An arginine on one strand of the target, a bacterial DUF2835 family protein, meets three different partners in the starting nanobody: a tryptophan, a glutamate and another arginine. Beside it lies a hydrophobic surface of leucines and valines, bordered by a helix.

Target sequence: MKQFTFRLSLSHDEVMLMYQGHAKRLVVRSEQGLTLELGIEKIRPFVAISGVHGYFRLKTQDDYRFISLERIN

Starting nanobody: EVQLVESGGGLVQPGGSLRLSCAASGFTISSYYMSWVRQAPGKGLEWIGRISPSGSTEYNPSLKSLVTISRDNSKNTLYLQMNSLRAEDTATYYCARQSESGKVMLYWGQGTTVTVSS

The two are predicted to dock like this:
């Protein structure tokens, strides 16, 4: 199991652009040094009126298959 | 409509140099953090570096001596200069516009392919 942490801050408008198909890829630099592409469906539980904001932990299998995404701060 | 188009890729010999271009339309390039990212065949994404609105650059420490990011605001174009190319630099190279946080890359080009072959 692998873990990655990163801060994510997306405005409401940026979130809308992703779901409207105008923004194409959601890619973050993790604190562990890897650049990760997230499926946009993975952030849906965290969408609020102001967008998506927080400090997140991603857990994956050793082959990088998704296990969970949690907001931790 | 935001659009990014990379160009300048091709076949290059080891030790060679290459400058990639990223033409932007639908926004002013100097208003956003802009990044270069690459993906070698069968590998994950590797962040190369970024340039801030003020023109400050930050690079992946493992690539810092080999690459330079610049821009020409009058042409709305981002550049990646690569030197001392090696076979492991073979990849598709993308430019991306980052979000306000500077941590999320949302708008991407189609990429340009660089092949380093002896």

All structures and binding effects described here are computed predictions, not measurements. Residues are numbered sequentially along each chain, without an antibody numbering scheme, and every substitution is in the binder.

That arginine is target Arg29, and its binder partners are Trp47, Glu58 and Arg50. The binder's third antigen-binding loop, CDR3, covers the neighbouring surface with Val104, Met105, Leu106 and Tyr107, while framework residues Leu45 and Trp108 both touch target Val27.

## A hydroxyl at 104

Can CDR3 take V104T, which keeps the side chain's shape but trades a methyl for a hydroxyl?

Result: The mutant is inferior by the score, so the starting design remains the running best. Val104 sits among target Leu8, Leu10, Leu26 and Val28, whereas the threonine mutant cannot be placed reliably. Burying a hydroxyl among these hydrocarbons probably costs it its hydrogen bonds to water.

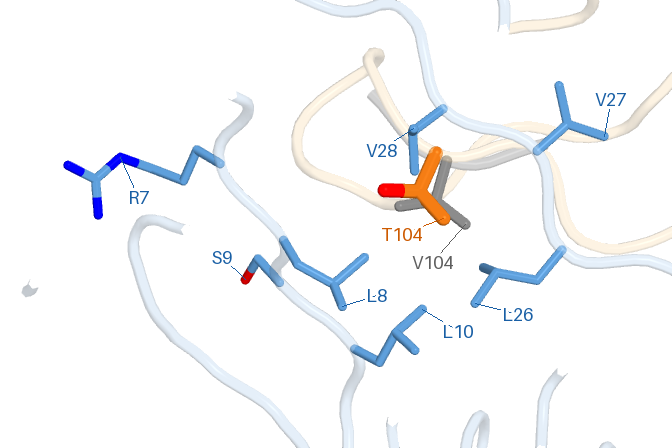
V104T near target Leu8, Leu10, Leu26 and Val28, with the old side chain gray, the new one orange and target residues blue. In every panel, a dashed line is a polar contact in that particular model; the text counts only contacts that most of the models share.

## Charge at 103

What happens when K103D reverses the charge next door?

Result: The predicted effect is strongly positive, and K103D is carried forward. Lys103 only grazes target Arg7, Val27 and Val28. Asp103 rests against Arg7 and hydrogen-bonds to the backbone of target Ser9, although binder Leu106 loses touch with target Leu10. Removing a positive charge beside Arg7 plausibly lets the loop settle against this strand.

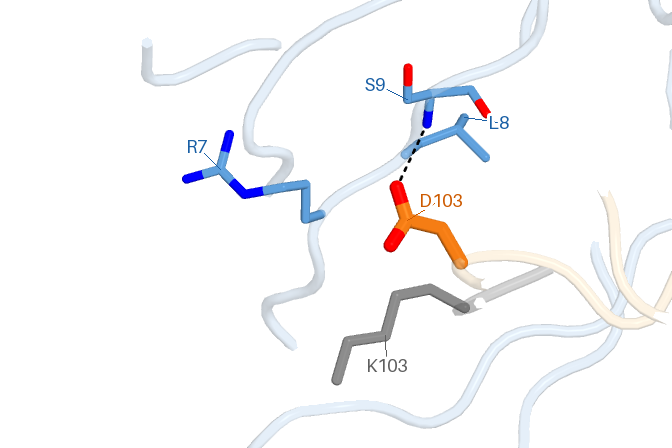
K103D beside target Arg7, Leu8 and Ser9.

## A ring at 100

Does CDR3 benefit when E100Y replaces an acid with an aromatic ring?

Result: By the score, this mutant is far inferior to the running best. Despite their like charges, Glu100 lies against target Glu14 and forms a backbone hydrogen bond to it. Tyr100 keeps no lasting contact, and binder Leu106 loses its backbone bond with target Arg25. Any relief of repulsion seems outweighed by unsettling the loop.

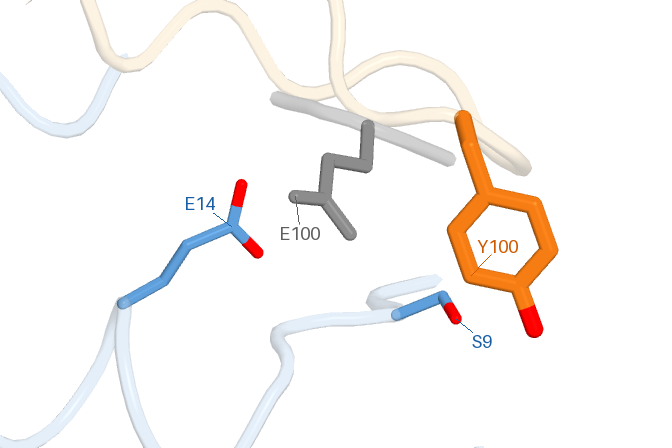
E100Y with target Ser9 and Glu14.

## Positions 58 and 105

How does E58W in CDR2 fare together with M105Q in CDR3?

Result: The pair has a large negative predicted effect. In the running best, Glu58 forms a salt bridge with target Arg29, and Met105 lies against target Val27, their backbones hydrogen-bonded. No dependable complex emerges for the mutant. The lost charge, the added polarity or both could be responsible.

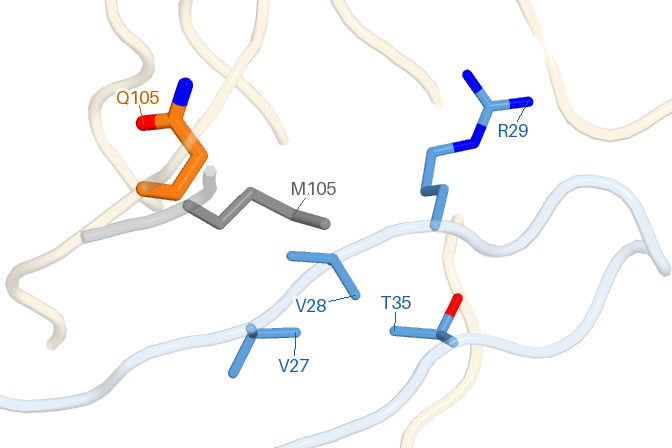
M105Q, overlaid on the earlier design's pose, near target Val27, Val28, Arg29 and Thr35.

## An amide at 106

What follows from L106N, which puts a polar side chain of similar size into CDR3?

Result: The predicted effect is negative. Leu106 nestles against target Glu14, Met18 and Ala23, and its backbone pairs with those of target Lys24 and Arg25. The mutant docks differently, with Asn106 against target Tyr64. This suggests that a nonpolar side chain here helps hold the loop beside the helix.

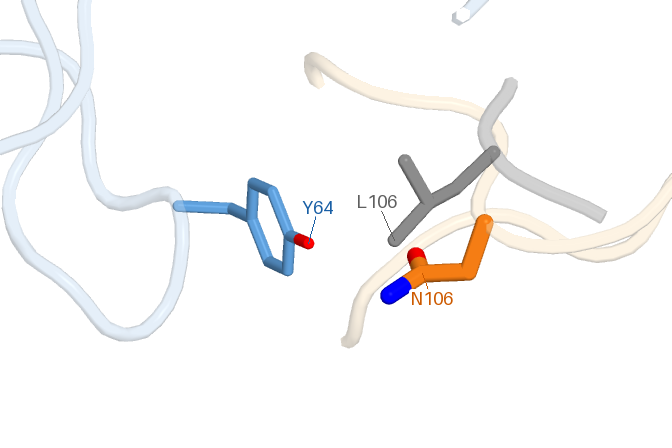
L106N near target Tyr64, with the old binder overlaid on the new pose.

## Positions 101 and 106

What about a longer amide, L106Q, accompanied by S101N in the same loop?

Result: This combination is far inferior by the score. Ser101 touches target Ser9 and hydrogen-bonds to its backbone, while Leu106 meets the helix; the mutant has no trustworthy placement. Polarity at 106 is again a suspect, but its effect cannot be separated from that of S101N.

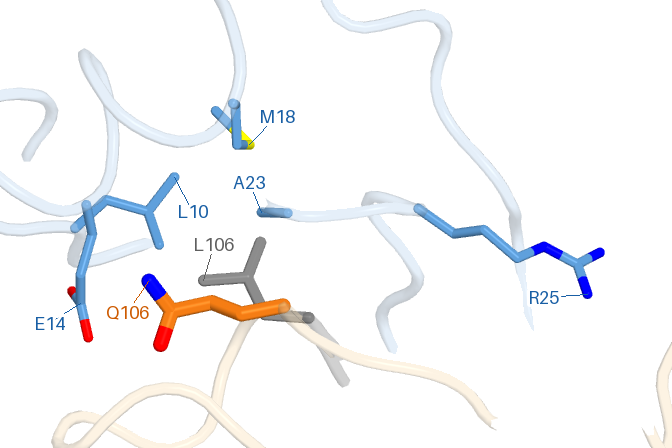
L106Q, overlaid on the earlier design's pose, near target Glu14, Met18 and Ala23.

## Positions 100 and 105

Suppose E100K reverses a CDR3 charge while M105V introduces a shorter, branched side chain: which way does the prediction move?

Result: The predicted effect is strongly negative. Lysine might be expected to attract target Glu14, and valine to suit target Val27. Yet the contacts that Glu100 and Met105 make there give way to an uncertain arrangement, which cannot tell us which substitution is responsible.

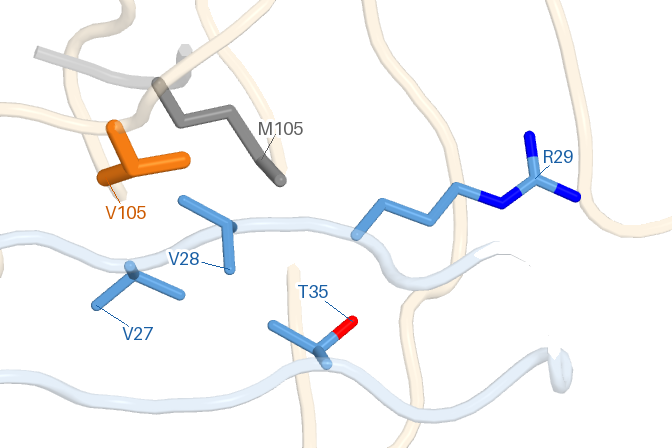
M105V with target Val27, Val28, Arg29 and Thr35.

## Positions 103 and 106

Can the aspartate move along CDR3, through D103M and L106D?

Result: The mutant ranks as far inferior by the score. It finds no convincing position on the target. Methionine cannot reproduce an aspartate's hydrogen bond to target Ser9, and Asp106 would bring negative charge to where leucine meets target Glu14 and Met18. Either substitution may contribute.

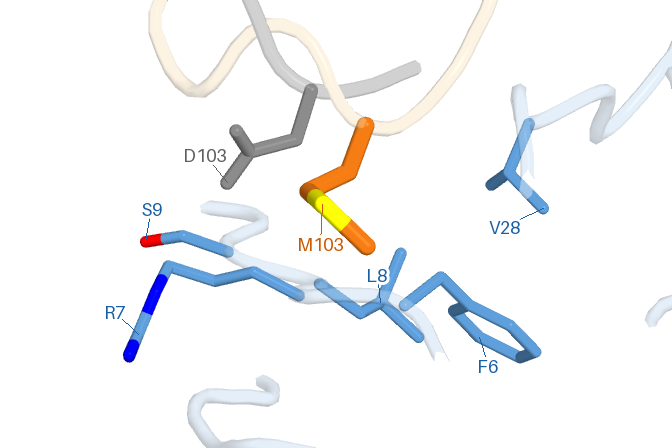
D103M, overlaid on the earlier design's pose, near target Arg7, Leu8 and Ser9.

## Positions 58 and 103

What if two acids become bases, with E58R in CDR2 and D103K restoring the original CDR3 lysine?

Result: A large negative effect is predicted. Glu58 pairs with target Arg29 and Asp103 lies against target Arg7, so each substitution would set a positive charge beside an arginine. Repulsion is a reasonable inference, although the mutant's placement is too uncertain to show it.

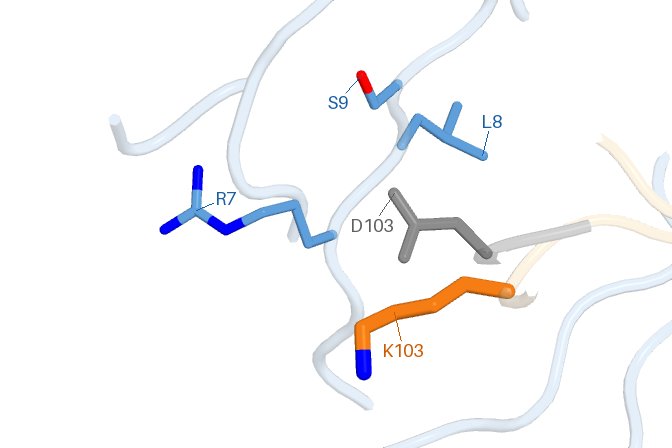
D103K beside target Arg7, Leu8 and Ser9.

## Glycine and phenylalanine

How does CDR3 respond when L106G removes a side chain and Y107F removes a hydroxyl?

Result: By the score, the trimmed mutant is far inferior. Leu106 and Tyr107 both touch target Ala23 in the running best, but the mutant yields no reliable complex. Glycine would give up leucine's packing and loosen the backbone, though Y107F is not tested alone and may share the cost.

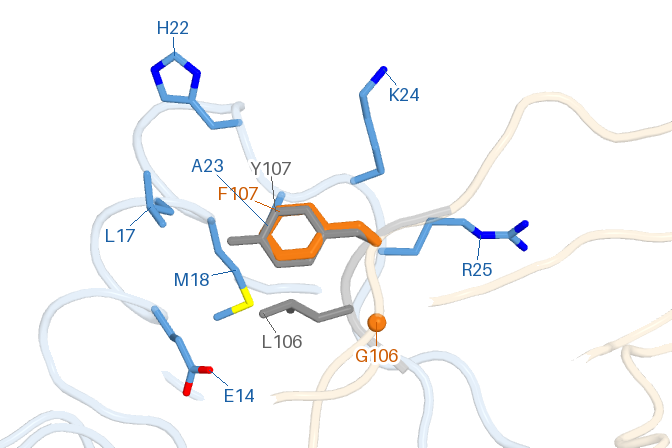
L106G and Y107F, overlaid on the earlier design's pose, near target Glu14, Met18 and Ala23.

## Arginine at 107

Does Y107R, exchanging a CDR3 ring for a flexible cation, suit the site?

Result: Its predicted effect is strongly negative. Tyr107 leans on target Ala23, and with arginine the binder has no well-defined position. That modest contact hardly explains so large an effect, though the nearby target Lys24 and Arg25 may disfavor another positive charge.

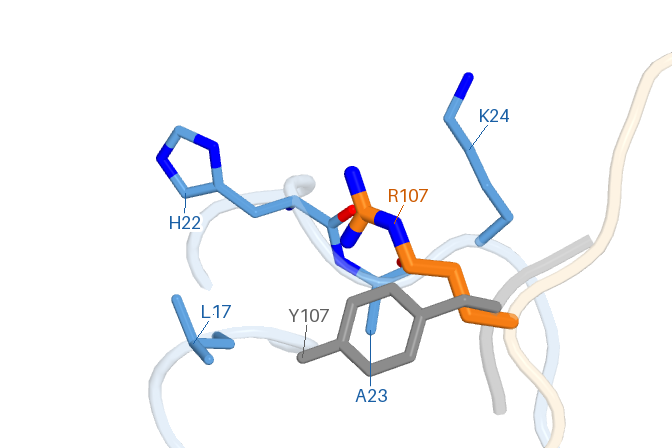
Y107R, overlaid on the earlier design's pose, near target His22, Ala23 and Lys24.

## Valine at 58

What does E58V alone do, making this CDR2 position small and nonpolar?

Result: It leaves the binder inferior by the score. The salt bridge to target Arg29 disappears, and Val58 finds no stable partner. Elsewhere, binder Val104 gains contact with target Leu8, while binder Leu106 loses its backbone bond with target Arg25. The salt bridge appears useful, though the modelled complex forms without it.

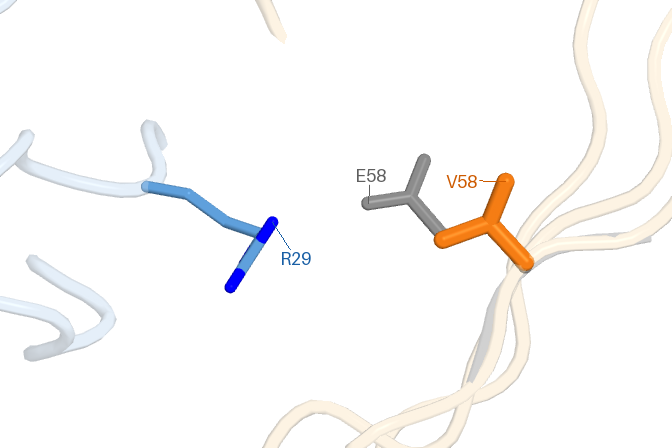
E58V with target Arg29.

## An acid at 105

Is there room for another charge in CDR3, supplied by M105E?

Result: The predicted effect is large and negative. Met105 meets target Val27 through both packing and a backbone hydrogen bond, whereas the glutamate mutant cannot be docked with confidence. Even with target Arg29 nearby, a carboxylate is probably costly to bury against valine.

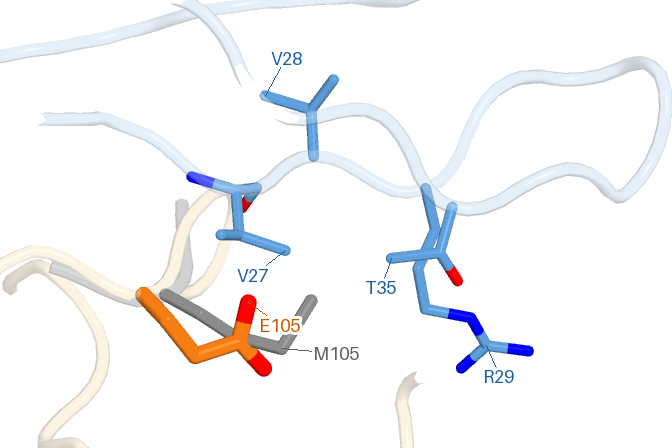
M105E with target Val27, Val28, Arg29 and Thr35.

## Positions 98 and 103

What happens when Q98N shortens a CDR3 amide and D103Y replaces the aspartate with a ring?

Result: This mutant is far superior by the score and becomes the running best, with both substitutions carried forward. Tyr103 gives up aspartate's hydrogen bond to target Ser9 but lies against both target Arg7 and Ser9. Negative charge is evidently unnecessary here, and a broad ring may cover the strand well. Neither Gln98 nor Asn98 holds a target contact, but an effect on loop shape is possible, so the credit belongs to the pair.

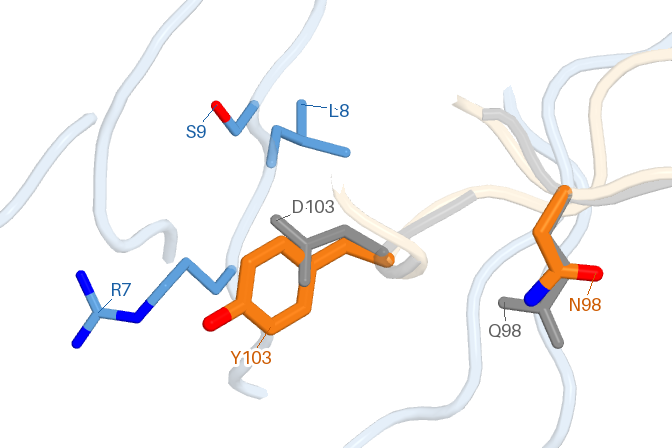
D103Y and Q98N with target Arg7, Leu8 and Ser9.

## Positions 99 and 106

On this new background, how do the CDR3 substitutions S99N and L106I fare?

Result: Together they have a negative predicted effect. Ser99 only brushes the target, whereas Asn99 touches target Leu10 and hydrogen-bonds to Glu14 and the Ser9 backbone. Ile106 keeps leucine's partners and adds a backbone bond with target Lys24. Contact with target Val28 passes from binder Met105 to Val104. These seemingly richer contacts do not explain the outcome.

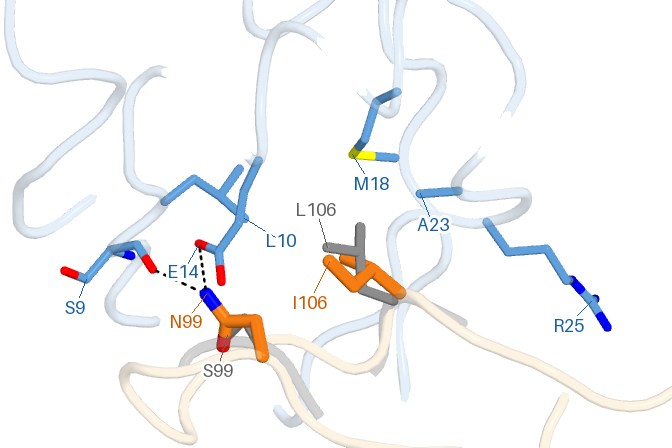
L106I and S99N with target Ser9, Leu10, Glu14, Met18 and Ala23.

## Tyrosine and serine

Can a CDR3 tyrosine shift back one place, through L106Y and Y107S?

Result: The mutant is far inferior to the running best by the score. Tyr106 retains contact with target Glu14, Met18 and Ala23 and adds a hydrogen bond to Glu14, while binder Trp108 gains one to the backbone of target Arg25. Ser107, however, loses hold of Ala23. Losing the ring at 107 or adding bulk at 106 may outweigh the new bonds.

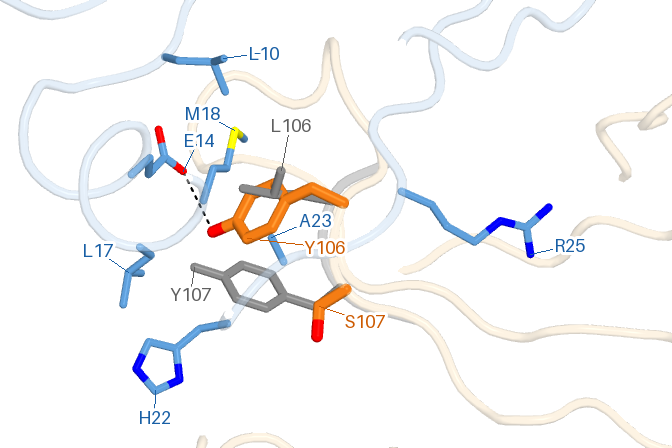
L106Y and Y107S with target Glu14, Met18, Ala23 and Arg25.

## An acid at 98

Does N98D matter, when it adds a charge to CDR3 with little change in shape?

Result: The predicted effect is strongly negative. Neither side chain steadily touches the target, yet the interface rearranges. Target Arg29 loses its salt bridge with binder Glu58 and its proximity to binder Arg50, and instead meets binder Tyr103 through packing and a backbone bond. Binder Glu100 loses its bond to target Glu14, while Val104 gains target Leu8. The charge may act indirectly, by changing how the loop sits.

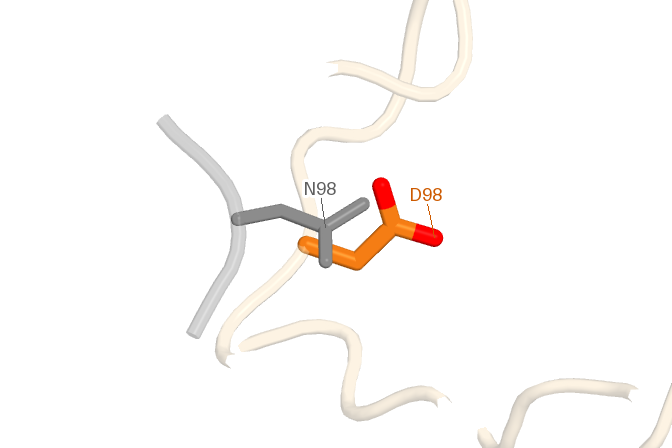
N98D, with no target residue close enough to be drawn.

## What this target wants

The overall best is the mutant made by Q98N and D103Y. It differs from the start by Q98N and K103Y, is far superior to it by the score, and has a confidently predicted interface.

Final sequence: EVQLVESGGGLVQPGGSLRLSCAASGFTISSYYMSWVRQAPGKGLEWIGRISPSGSTEYNPSLKSLVTISRDNSKNTLYLQMNSLRAEDTATYYCARNSESGYVMLYWGQGTTVTVSS

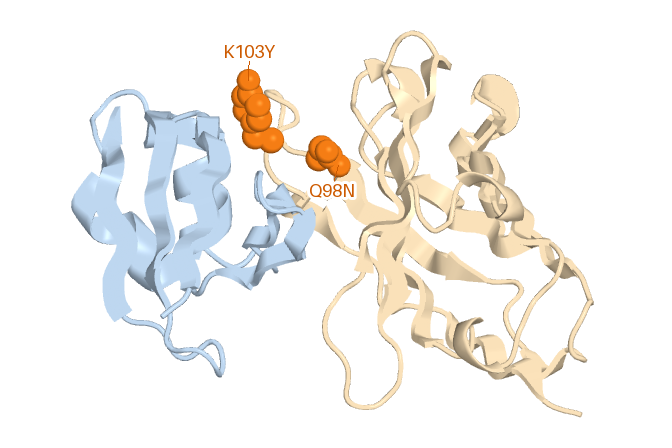
The final complex, with the target pale blue, the binder pale orange and side chains that differ from the start as orange spheres.

The predictions favor a hydrophobic CDR3 segment laid along the target's strands. Binder Val104 meets target Leu10 and Leu26, Met105 pairs backbones with Val27, Leu106 fits against Glu14, Met18 and Ala23, and the Tyr107 ring also covers Ala23. Framework Leu45, Trp47 and Trp108 extend this surface, although none is varied here.

Around that core, they favor an acid at binder position 58 facing target Arg29, and retaining binder Glu100 and Ser101 against target Glu14 and Ser9. Beside target Arg7, position 103 does better with aspartate than lysine, and best with tyrosine accompanied by a neutral Asn98.

They argue against polar or charged replacements at binder positions 104 to 106, positive charges near the target's arginines, and an acid at 98. Extra hydrogen bonds alone do not ensure better predicted binding, and even a residue with no steady target contact can alter the modelled interface.